Student: What is the target, and where does the binder sit?

Tutor: It is a thioredoxin family protein from a gammaproteobacterium. The site is a mostly helical surface, mixing charged side chains with hydrophobic ones. All structures and binding effects here come from computation, with nothing measured.

Student: The target sequence is: MSALPARRFWLAALLALAATAATAAPSAGPYTNRRFQALQDENALILVAVTRPGCPACRAQRAILDNFQEQHPEADLKILWVDYDHQKRVLKYLNASLAGTLILFRGAERLWSTVSKMDEDAIIEPILRAAAR

The starting binder, a nanobody, is: EVQLVESGGGTVQPGGSLRLSCEVSGTGFSTSYTGWDRQAPGKQRELVATIFSSGSTIYADSVKGRFAISRDKDKNTVYLEMNNLKPEDTAVYYCDVFTRSTSTGKRTRSWGQGTQVTVSS

The predicted pose of the binder on its target:
């Protein structure tokens, strides 16, 4: 039976082949300017949602949007939640002064917006239209 | 329980026309929006057309101007008129229905077995 000196080199080569696995960014999360710009650079489909505790429209919108991402993974919708109470500069930057504001982007292009909309079809239709482009 | 019956598929020559039908039946739900997806061999399933209860419509860019989606509310049937068919339209077409349970409010996506459309010379 022959010695296997190549076994030492083979084990070292295996360690050198460790691939870096980049995990996909979450499909929803808190708004930051850096994350928004990165998604815009990717030409992503982005929904910016202004939310606060005790906002009935915000609660309805979250339920609609969570269900949309579950039912329409093919749309690859990215959701950024803006905190109405703690991100006032972002509200000014987006020209979005009210909780319950939704703004849809494809990359840098602003496609659609609404305030306090709670009707599911009225929220879903512009998103699906953008995803079909 | 949602039941779907798809029909109208077949083989046609390039430039030909077909009409797909999707009859939705059953009790205990309301229909939100309905449409067609398609899947060609080796490709991802893609949206073709959607019609909302308002009558508003969405089309994929690849079929816009050639396909028309419509609804007959009396028959609970959604139609896809496909005109000027091209070989790249060859796929299995699935009726895609979004419903809401009247008892629980749960929203679900249902689709049928699919109907083959083949465009070949």
């Amino acid at each position: 039976m022959s010695a296997l000196p190549a076994r030492r080199f083979w084990l070292a080569a295996l360690l050198a082949l460790a691939a870096t696995a980049a995990t996909a960014a979450p499909s929803a999360g808190p708004y930051t300017n850096r994350r928004f710009q990165a998604l815009q650079d990717e030409n992503a489909l982005i929904l910016v949602a202004v939310t606060r505790p005790g906002c009935p429209a915000c609660r309805a919108q979250r339920a609609i949007l969570d269900n949309f991402q579950e039912q329409h993974p093919e749309a690859d919708l990215k959701i950024l939640w803006v905190d109405y109470d703690h991100q006032k500069r972002v509200l000014k930057y987006l020209n979005a002064s009210l909780a319950g504001t939704l703004i849809l982007f494809r990359g840098a292009e602003r496609l659609w917006s609404t305030v306090s909309k709670m009707d599911e079809d009225a929220i879903i239709e512009p998103i699906l239209r953008a995803a079909a482009r | 329980e949602v039941q779907l019956v798809e029909s109208g598929g077949g083989t046609v020559q390039p430039g030909g026309s077909l009409r797909l039908s999707c009859e939705v039946s059953g009790t205990g739900f309301s229909t939100s929006y309905t449409g067609w997806d398609r899947q060609a061999p080796g490709k991802q399933r893609e949206l073709v057309a959607t019609i909302f209860s308002s009558g508003s419509t969405i089309y994929a860019d690849s079929v816009k101007g050639r396909f028309a989606i419509s609804r007959d509310k009396d028959k609970n049937t959604v139609y896809l008129e496909m005109n000027n068919l091209k070989p790249e339209d060859t796929a299995v077409y699935y009726c895609d229905v979004f419903t809401r349970s009247t008892s629980t409010g749960k929203r679900t996506r249902s689709w049928g077995q699919g109907t083959q459309v083949t465009v070949s010379s």

How do the trials work?

Tutor: Each mutates the baseline, the best design so far, and is compared with it. Numbering is sequential along each chain, without an antibody scheme.

Student: Does S32F+R109N make the binder less effective?

Tutor: Yes, far less, by prediction. In the binder's CDR1, Ser32 hydrogen-bonds to target Asp121. In CDR3, Arg109 hydrogen-bonds to the backbone of target Gln71 and forms a salt bridge with Glu74. The variant has no reliable pose, and this pair cannot tell us which mutation is responsible.

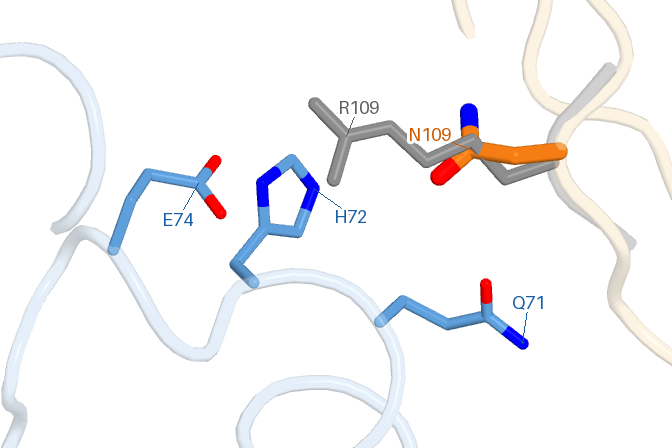
R109N overlaid on the baseline pose, with the old side chain gray, the new one orange, and target Gln71, His72 and Glu74 blue. The close-ups each come from a single predicted structure, whose polar contacts are dashed; the text follows the consensus of the predictions, so the two can differ.

Student: Is binding better after R109V, or not?

Tutor: Not. It is predicted to be much worse, with no dependable placement. This isolates binder position 109. Valine lacks arginine's reach, charge and side-chain hydrogen bond donors, so losing the links to target Gln71 and Glu74 is the likely cause.

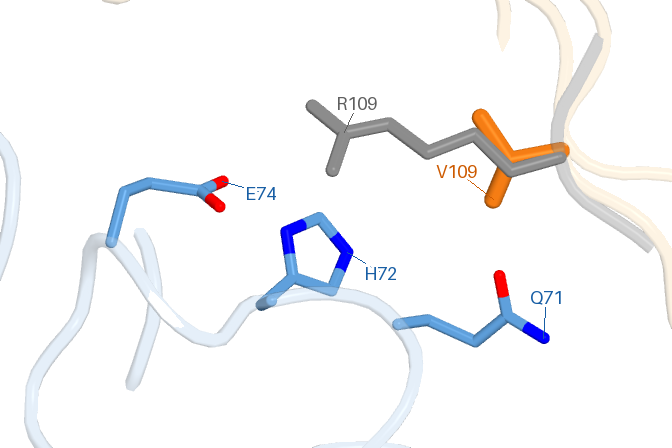
R109V overlaid on the baseline pose near target Gln71, His72 and Glu74.

Student: Suppose I'm ordering F52D. Does it bind better or worse than the baseline?

Tutor: Worse; predicted binding drops. The binder's Phe52, in CDR2, lies against target Asp121 and Glu125. Aspartate removes the ring and probably suits those acidic neighbours poorly. The binder adopts another pose, where Asp52 forms a salt bridge with target Lys117.

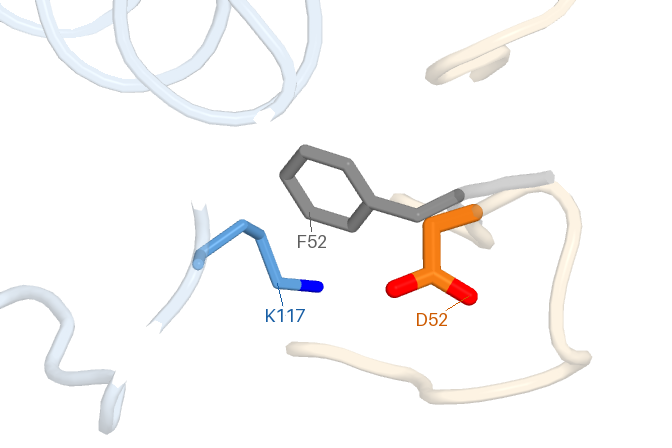
F52D near target Lys117, with the old binder overlaid on the new pose.

Student: Does F52V+Y59F weaken or strengthen binding?

Tutor: It weakens predicted binding greatly, and no convincing pose emerges. Valine offers less packing surface than the binder's Phe52, while Tyr59, also in CDR2, only grazes target Ala132. I suspect the missing ring, though the mutations come together.

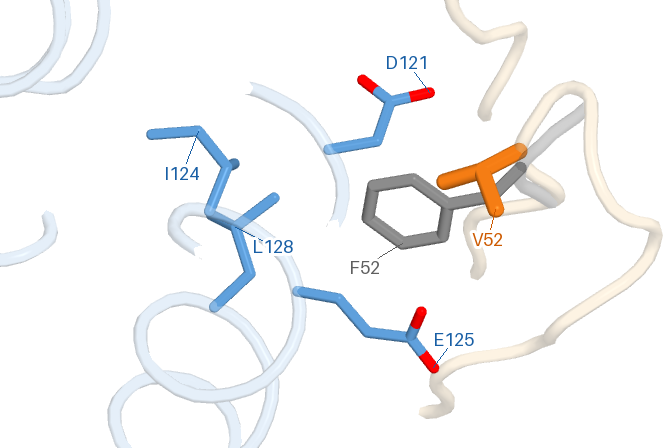
F52V overlaid on the baseline pose near target Asp121, Ile124, Glu125 and Leu128.

Student: Claim: S53D makes a better binder. Agree or disagree?

Tutor: Disagree; it is predicted to be about equal. Ser53 in the binder's CDR2 just brushes target Asp121, and aspartate makes no lasting contact, so there seems little to lose.

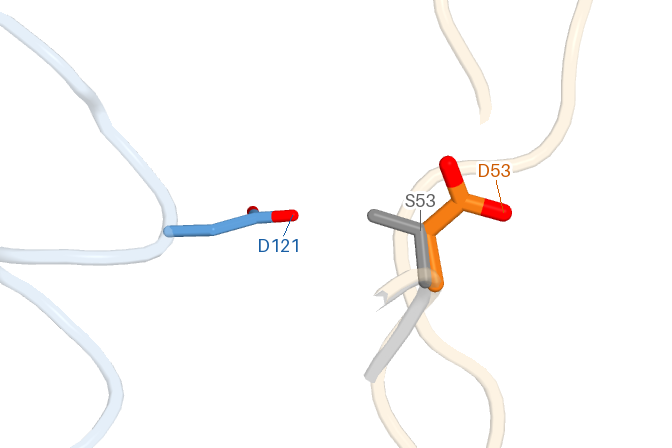
S53D near target Asp121.

Student: What is the binding outcome of Y33F+S53A?

Tutor: A predicted reduction. Tyr33, in the binder's CDR1, hydrogen-bonds to target His72 and rests on Ile124. In the variant the pose changes: Phe33 lies against target Asp121 and Glu125, and Ala53 has no stable contact. Losing the tyrosine hydroxyl may matter, but neither mutation is isolated.

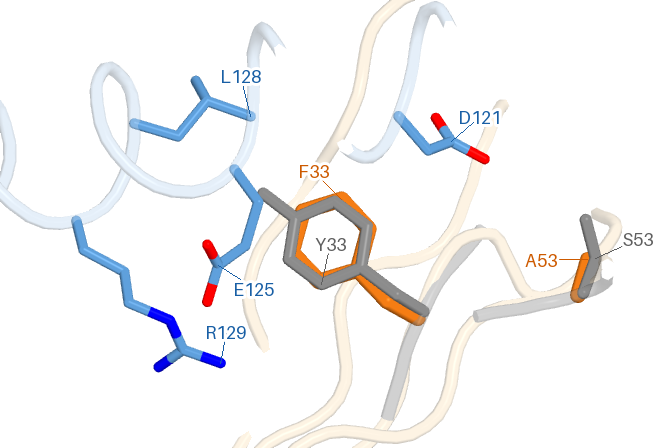
Y33F+S53A near target Asp121, Glu125, Leu128 and Arg129, with the old binder overlaid on the new pose.

Student: Does F52P leave the binder less effective?

Tutor: Yes, less effective in the prediction. Packing against target Asp121 and Glu125 disappears, the pose shifts, and Pro52 makes no sustained contact. Proline lacks the broad aromatic face and may also distort the backbone.

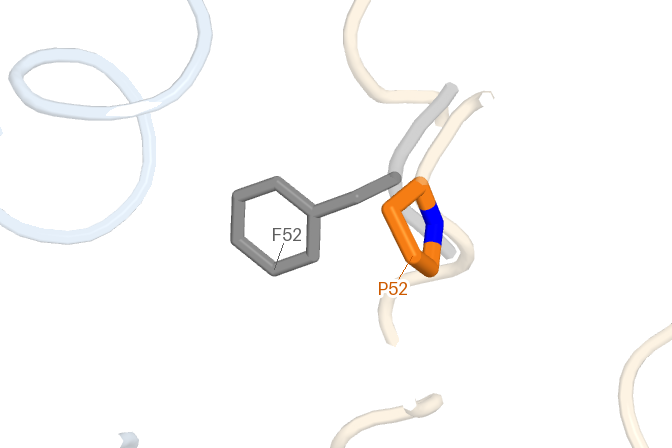
F52P, with the old binder overlaid on the new pose and no target residue close enough to draw.

Student: Is binding better after S32E, or not?

Tutor: Not better; predicted binding is about unchanged. The hydrogen bond to target Asp121 gives way to like charges close together. Elsewhere, binder Phe98 gains packing on target Ile124, Arg107 a backbone hydrogen bond to Asn67, and Arg109 packing on His72. These may offset the repulsion.

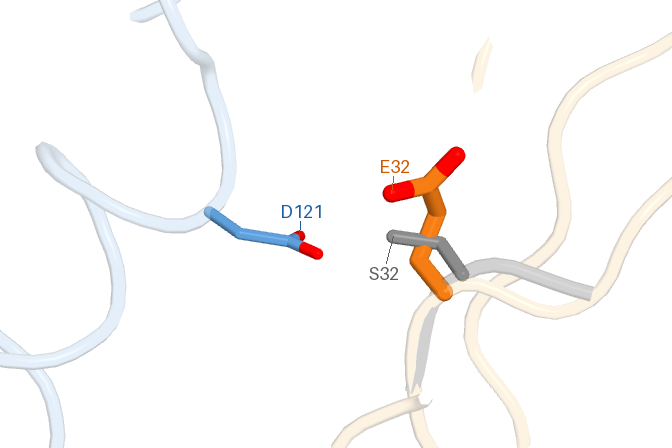
S32E near target Asp121.

Student: If I order F52Y+Y59S, should I expect better or worse binding?

Tutor: Worse, by prediction. Binder Tyr52 keeps the packing on target Glu125 but loses Asp121, while Ser59 still skims Ala132. Binder Tyr33 leaves target Ile124, though Phe98 gains it, and Arg107 adds bonds to target Asn67 and Asp121. The extra hydroxyl at 52 may disturb the fit, but Y59S could contribute.

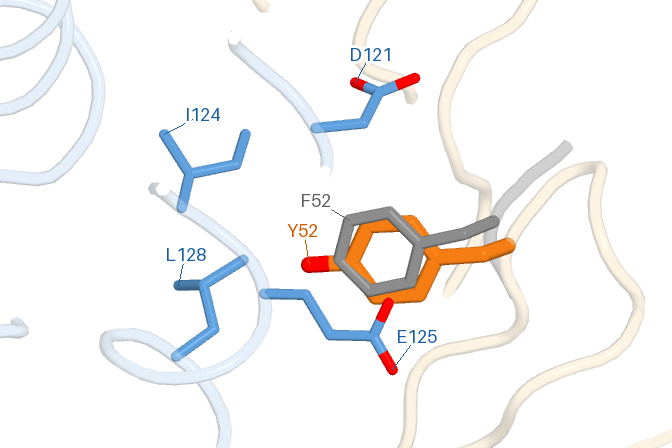
F52Y near target Asp121, Ile124, Glu125 and Leu128.

Student: Does R109T weaken or strengthen binding?

Tutor: It sharply weakens predicted binding, leaving no trustworthy pose. Threonine can hydrogen-bond, but is short and neutral. Polarity alone apparently cannot replace arginine's hold on target Gln71 and Glu74.

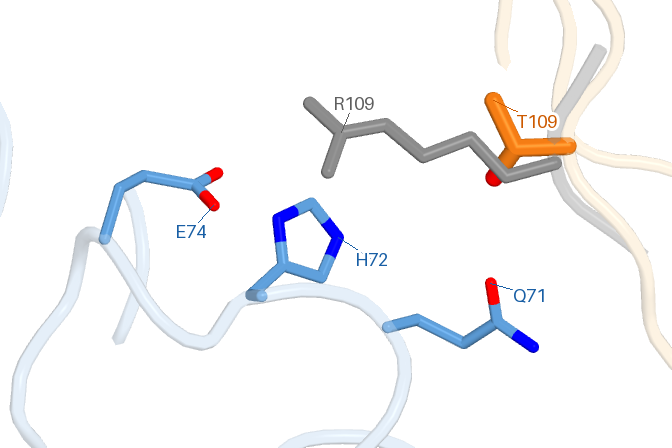
R109T overlaid on the baseline pose near target Gln71, His72 and Glu74.

Student: Claim: Y33W+R107G beats the baseline. Agree or disagree?

Tutor: Disagree; the prediction is about level. Binder Trp33 packs against target His72, replacing tyrosine's hydrogen bond and Ile124 contact. In CDR3, Arg107's packing on target Asn67 and Glu120 and its Glu120 salt bridge go, with glycine only skimming Asn67 and Gln71. Other binder residues may compensate: Arg100 pairs with target Asp121, Phe98 moves from His72 to Glu120, and Arg109 meets His72.

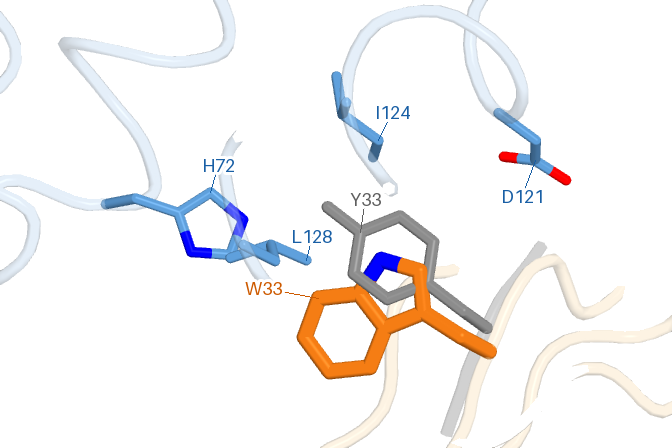
Y33W near target His72, Asp121, Ile124 and Leu128.

Student: What is the binding outcome of S53T?

Tutor: No meaningful shift is predicted. Threonine touches target Asp121 as lightly as serine does, consistent with a peripheral binder position.

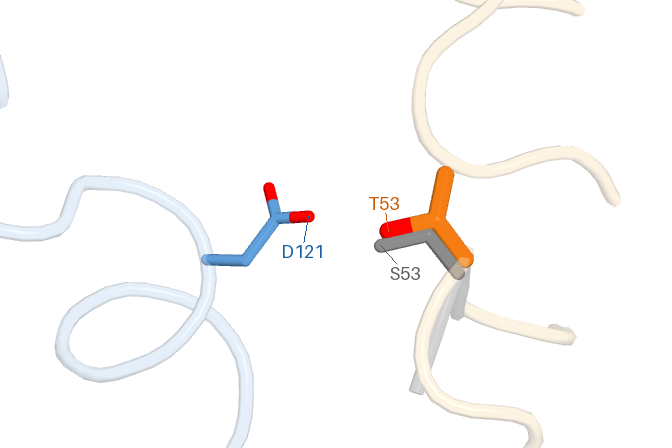
S53T near target Asp121.

Student: Does S53D+R109L make the binder less effective?

Tutor: Yes, far less in the model, which cannot place it reliably. S53D alone is about neutral, so suspicion falls on binder Leu109. Its hydrocarbon side chain can neither pair with target Glu74 nor hydrogen-bond to the Gln71 backbone.

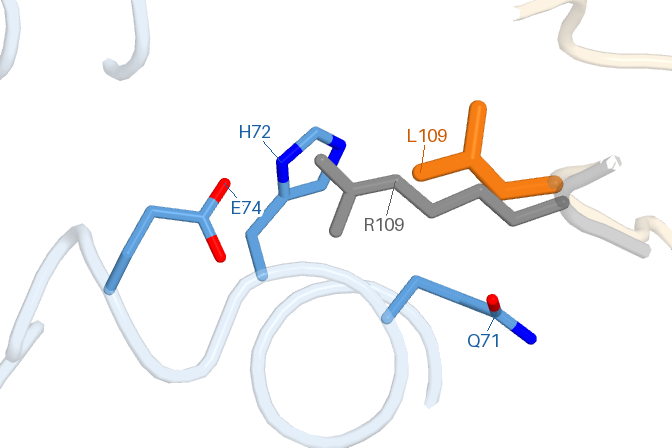
R109L overlaid on the baseline pose near target Gln71, His72 and Glu74.

Student: Is binding better after S30T, or not?

Tutor: Better, yes, by prediction, and S30T enters the baseline. Neither serine nor threonine at this CDR1 position makes steady contact. Binder Phe98 gains target Ile124, Arg107 a backbone hydrogen bond to Asn67, and Arg109 packing on His72. Threonine may influence loop shape, but S32E brings the same gains without improvement, so contacts don't fully explain this.

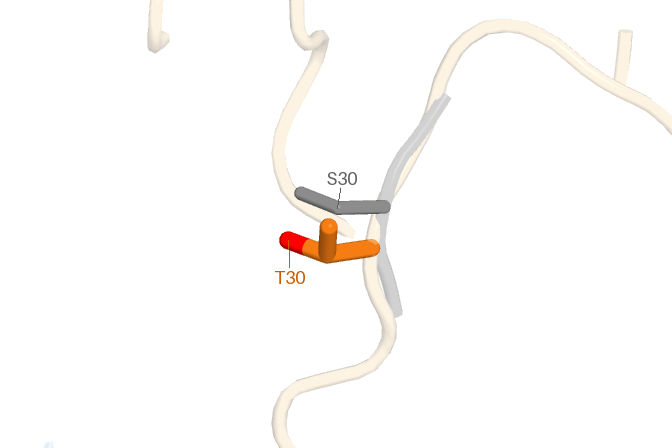
S30T, with no target residue close enough to draw.

Student: Suppose I order I58Q. Better or worse than the baseline?

Tutor: Much worse, the model predicts, with no credible pose. Ile58 in the binder's CDR2 nestles against target Leu128 and Arg129. Polar glutamine is probably a poor partner for leucine and the hydrocarbon stem of arginine.

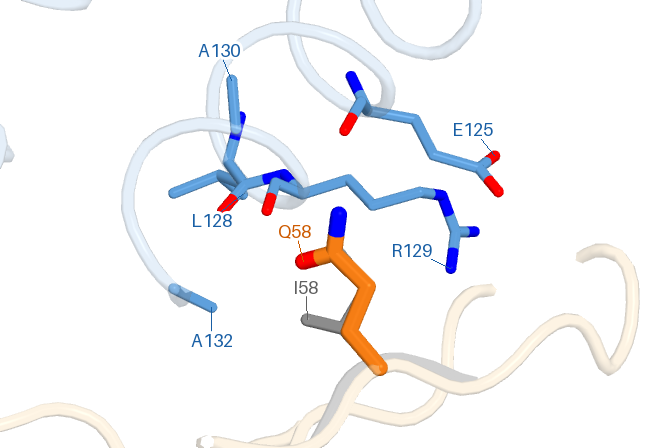
I58Q overlaid on the baseline pose near target Glu125, Leu128, Arg129 and Ala132.

Student: Does S32H+F98A weaken or strengthen binding?

Tutor: Neither; predicted binding holds about steady. Binder His32 keeps the hydrogen bond to target Asp121. In CDR3, Ala98 gives up phenylalanine's packing on target Gln71, His72 and Ile124, and binder Phe52 also loses Ile124. Possibly balancing this, binder Tyr33 packs against target His72, Arg109 hydrogen-bonds to it, and Arg100 forms a salt bridge with Glu120.

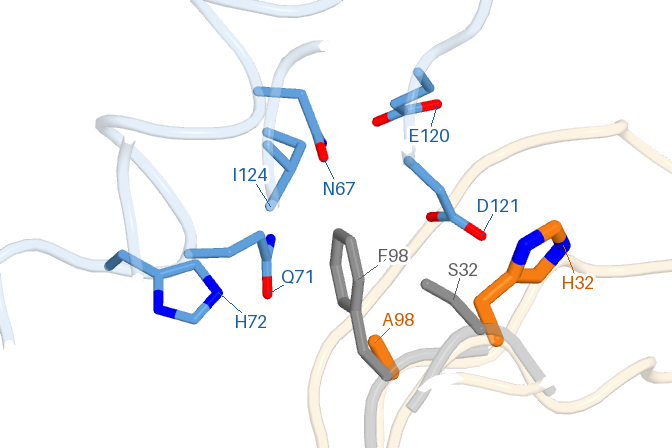
S32H+F98A near target Asn67, Gln71, His72, Glu120, Asp121 and Ile124.

Student: Claim: Y59V+R107K is a better binder. Agree or disagree?

Tutor: Agree, it is predicted to bind better, and both mutations join S30T in the baseline. Binder Val59 drops the faint contact with target Ala132. Lys107 keeps arginine's backbone hydrogen bond to target Asn67, packing on Glu120 and salt bridge with Asp121, but loses the Glu120 salt bridge. Binder Thr108 gains packing on target Gln71. Lysine's charge suits this acidic patch, yet the contacts don't clearly explain the gain, and neither mutation can be credited alone.

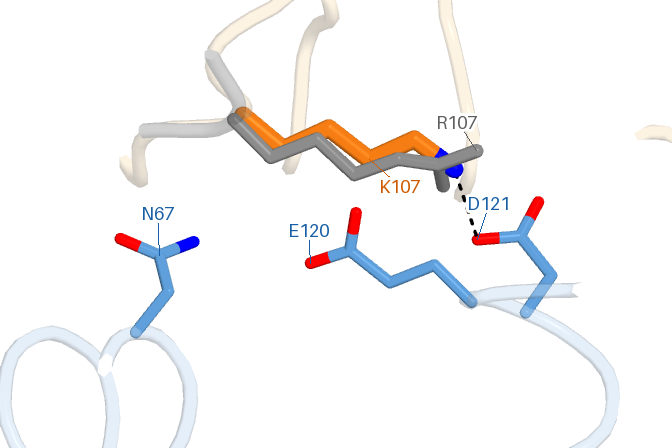
R107K near target Asn67, Glu120 and Asp121.

Student: What is the binding outcome of Y33R+I58F?

Tutor: A large predicted reduction. Binder Arg33 still hydrogen-bonds to target His72, but packs on Ile124 where tyrosine now meets Leu128. Phe58 keeps target Leu128 and Arg129 and adds Ala132. Binder Phe52 gains target Leu128, and Lys107 a Glu120 salt bridge. However, binder Ser32 loses its hydrogen bond to target Asp121, Phe98 its packing on Ile124, and Lys106 its salt bridge with Glu70. Charge beside hydrophobic residues, or extra bulk at 58, may unsettle the fit.

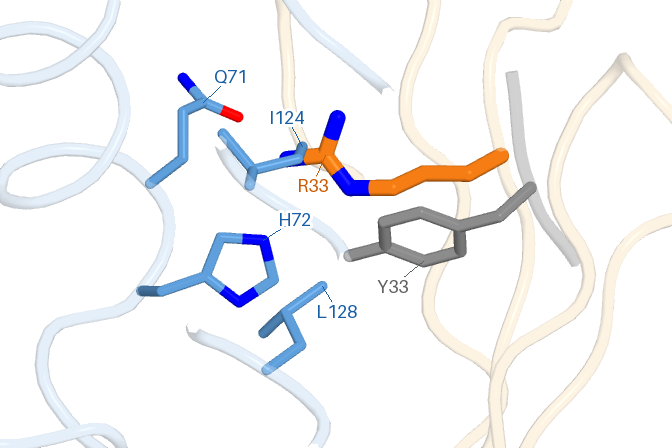
Y33R near target Gln71, His72, Ile124 and Leu128.

Student: Which design is best overall?

Tutor: The one carrying S30T+Y59V+R107K, predicted to bind far better than the start, with a confidently modelled interface: EVQLVESGGGTVQPGGSLRLSCEVSGTGFTTSYTGWDRQAPGKQRELVATIFSSGSTIVADSVKGRFAISRDKDKNTVYLEMNNLKPEDTAVYYCDVFTRSTSTGKKTRSWGQGTQVTVSS

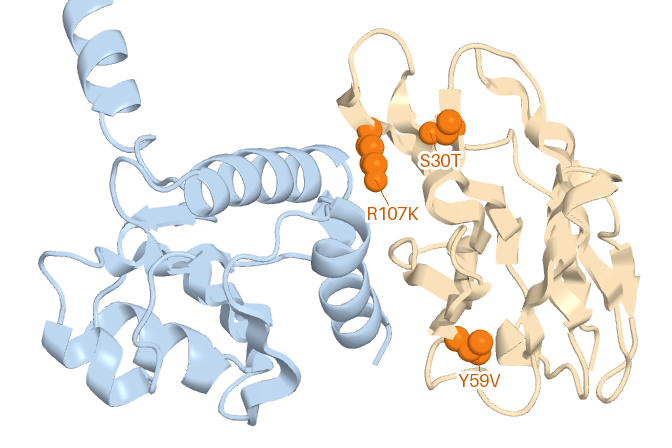
The final complex, target pale blue and binder pale orange, with side chains that differ from the start as orange spheres.

Student: So what does this target want from a binder?

Tutor: The predictions favor arginine at binder position 109, reaching target Gln71 and Glu74; phenylalanine at 52, against Asp121, Ile124 and Glu125; and isoleucine at 58, against Leu128 and Arg129. They favor an aromatic at 33 that engages target His72, though that evidence comes from paired mutations.

Around these, the best design has threonine at 30, valine at 59, and lysines at 106 and 107 pairing with target Glu70 and Asp121. Binder Ser56 and Thr57 hydrogen-bond to target Glu125 and Arg129, but are never varied. Binder positions 32 and 53 tolerate some substitutions, and 98 and 107 can shrink in variants where other contacts form.

The predictions argue against shorter, uncharged side chains at 109, removing the ring at 52, and polar glutamine at 58.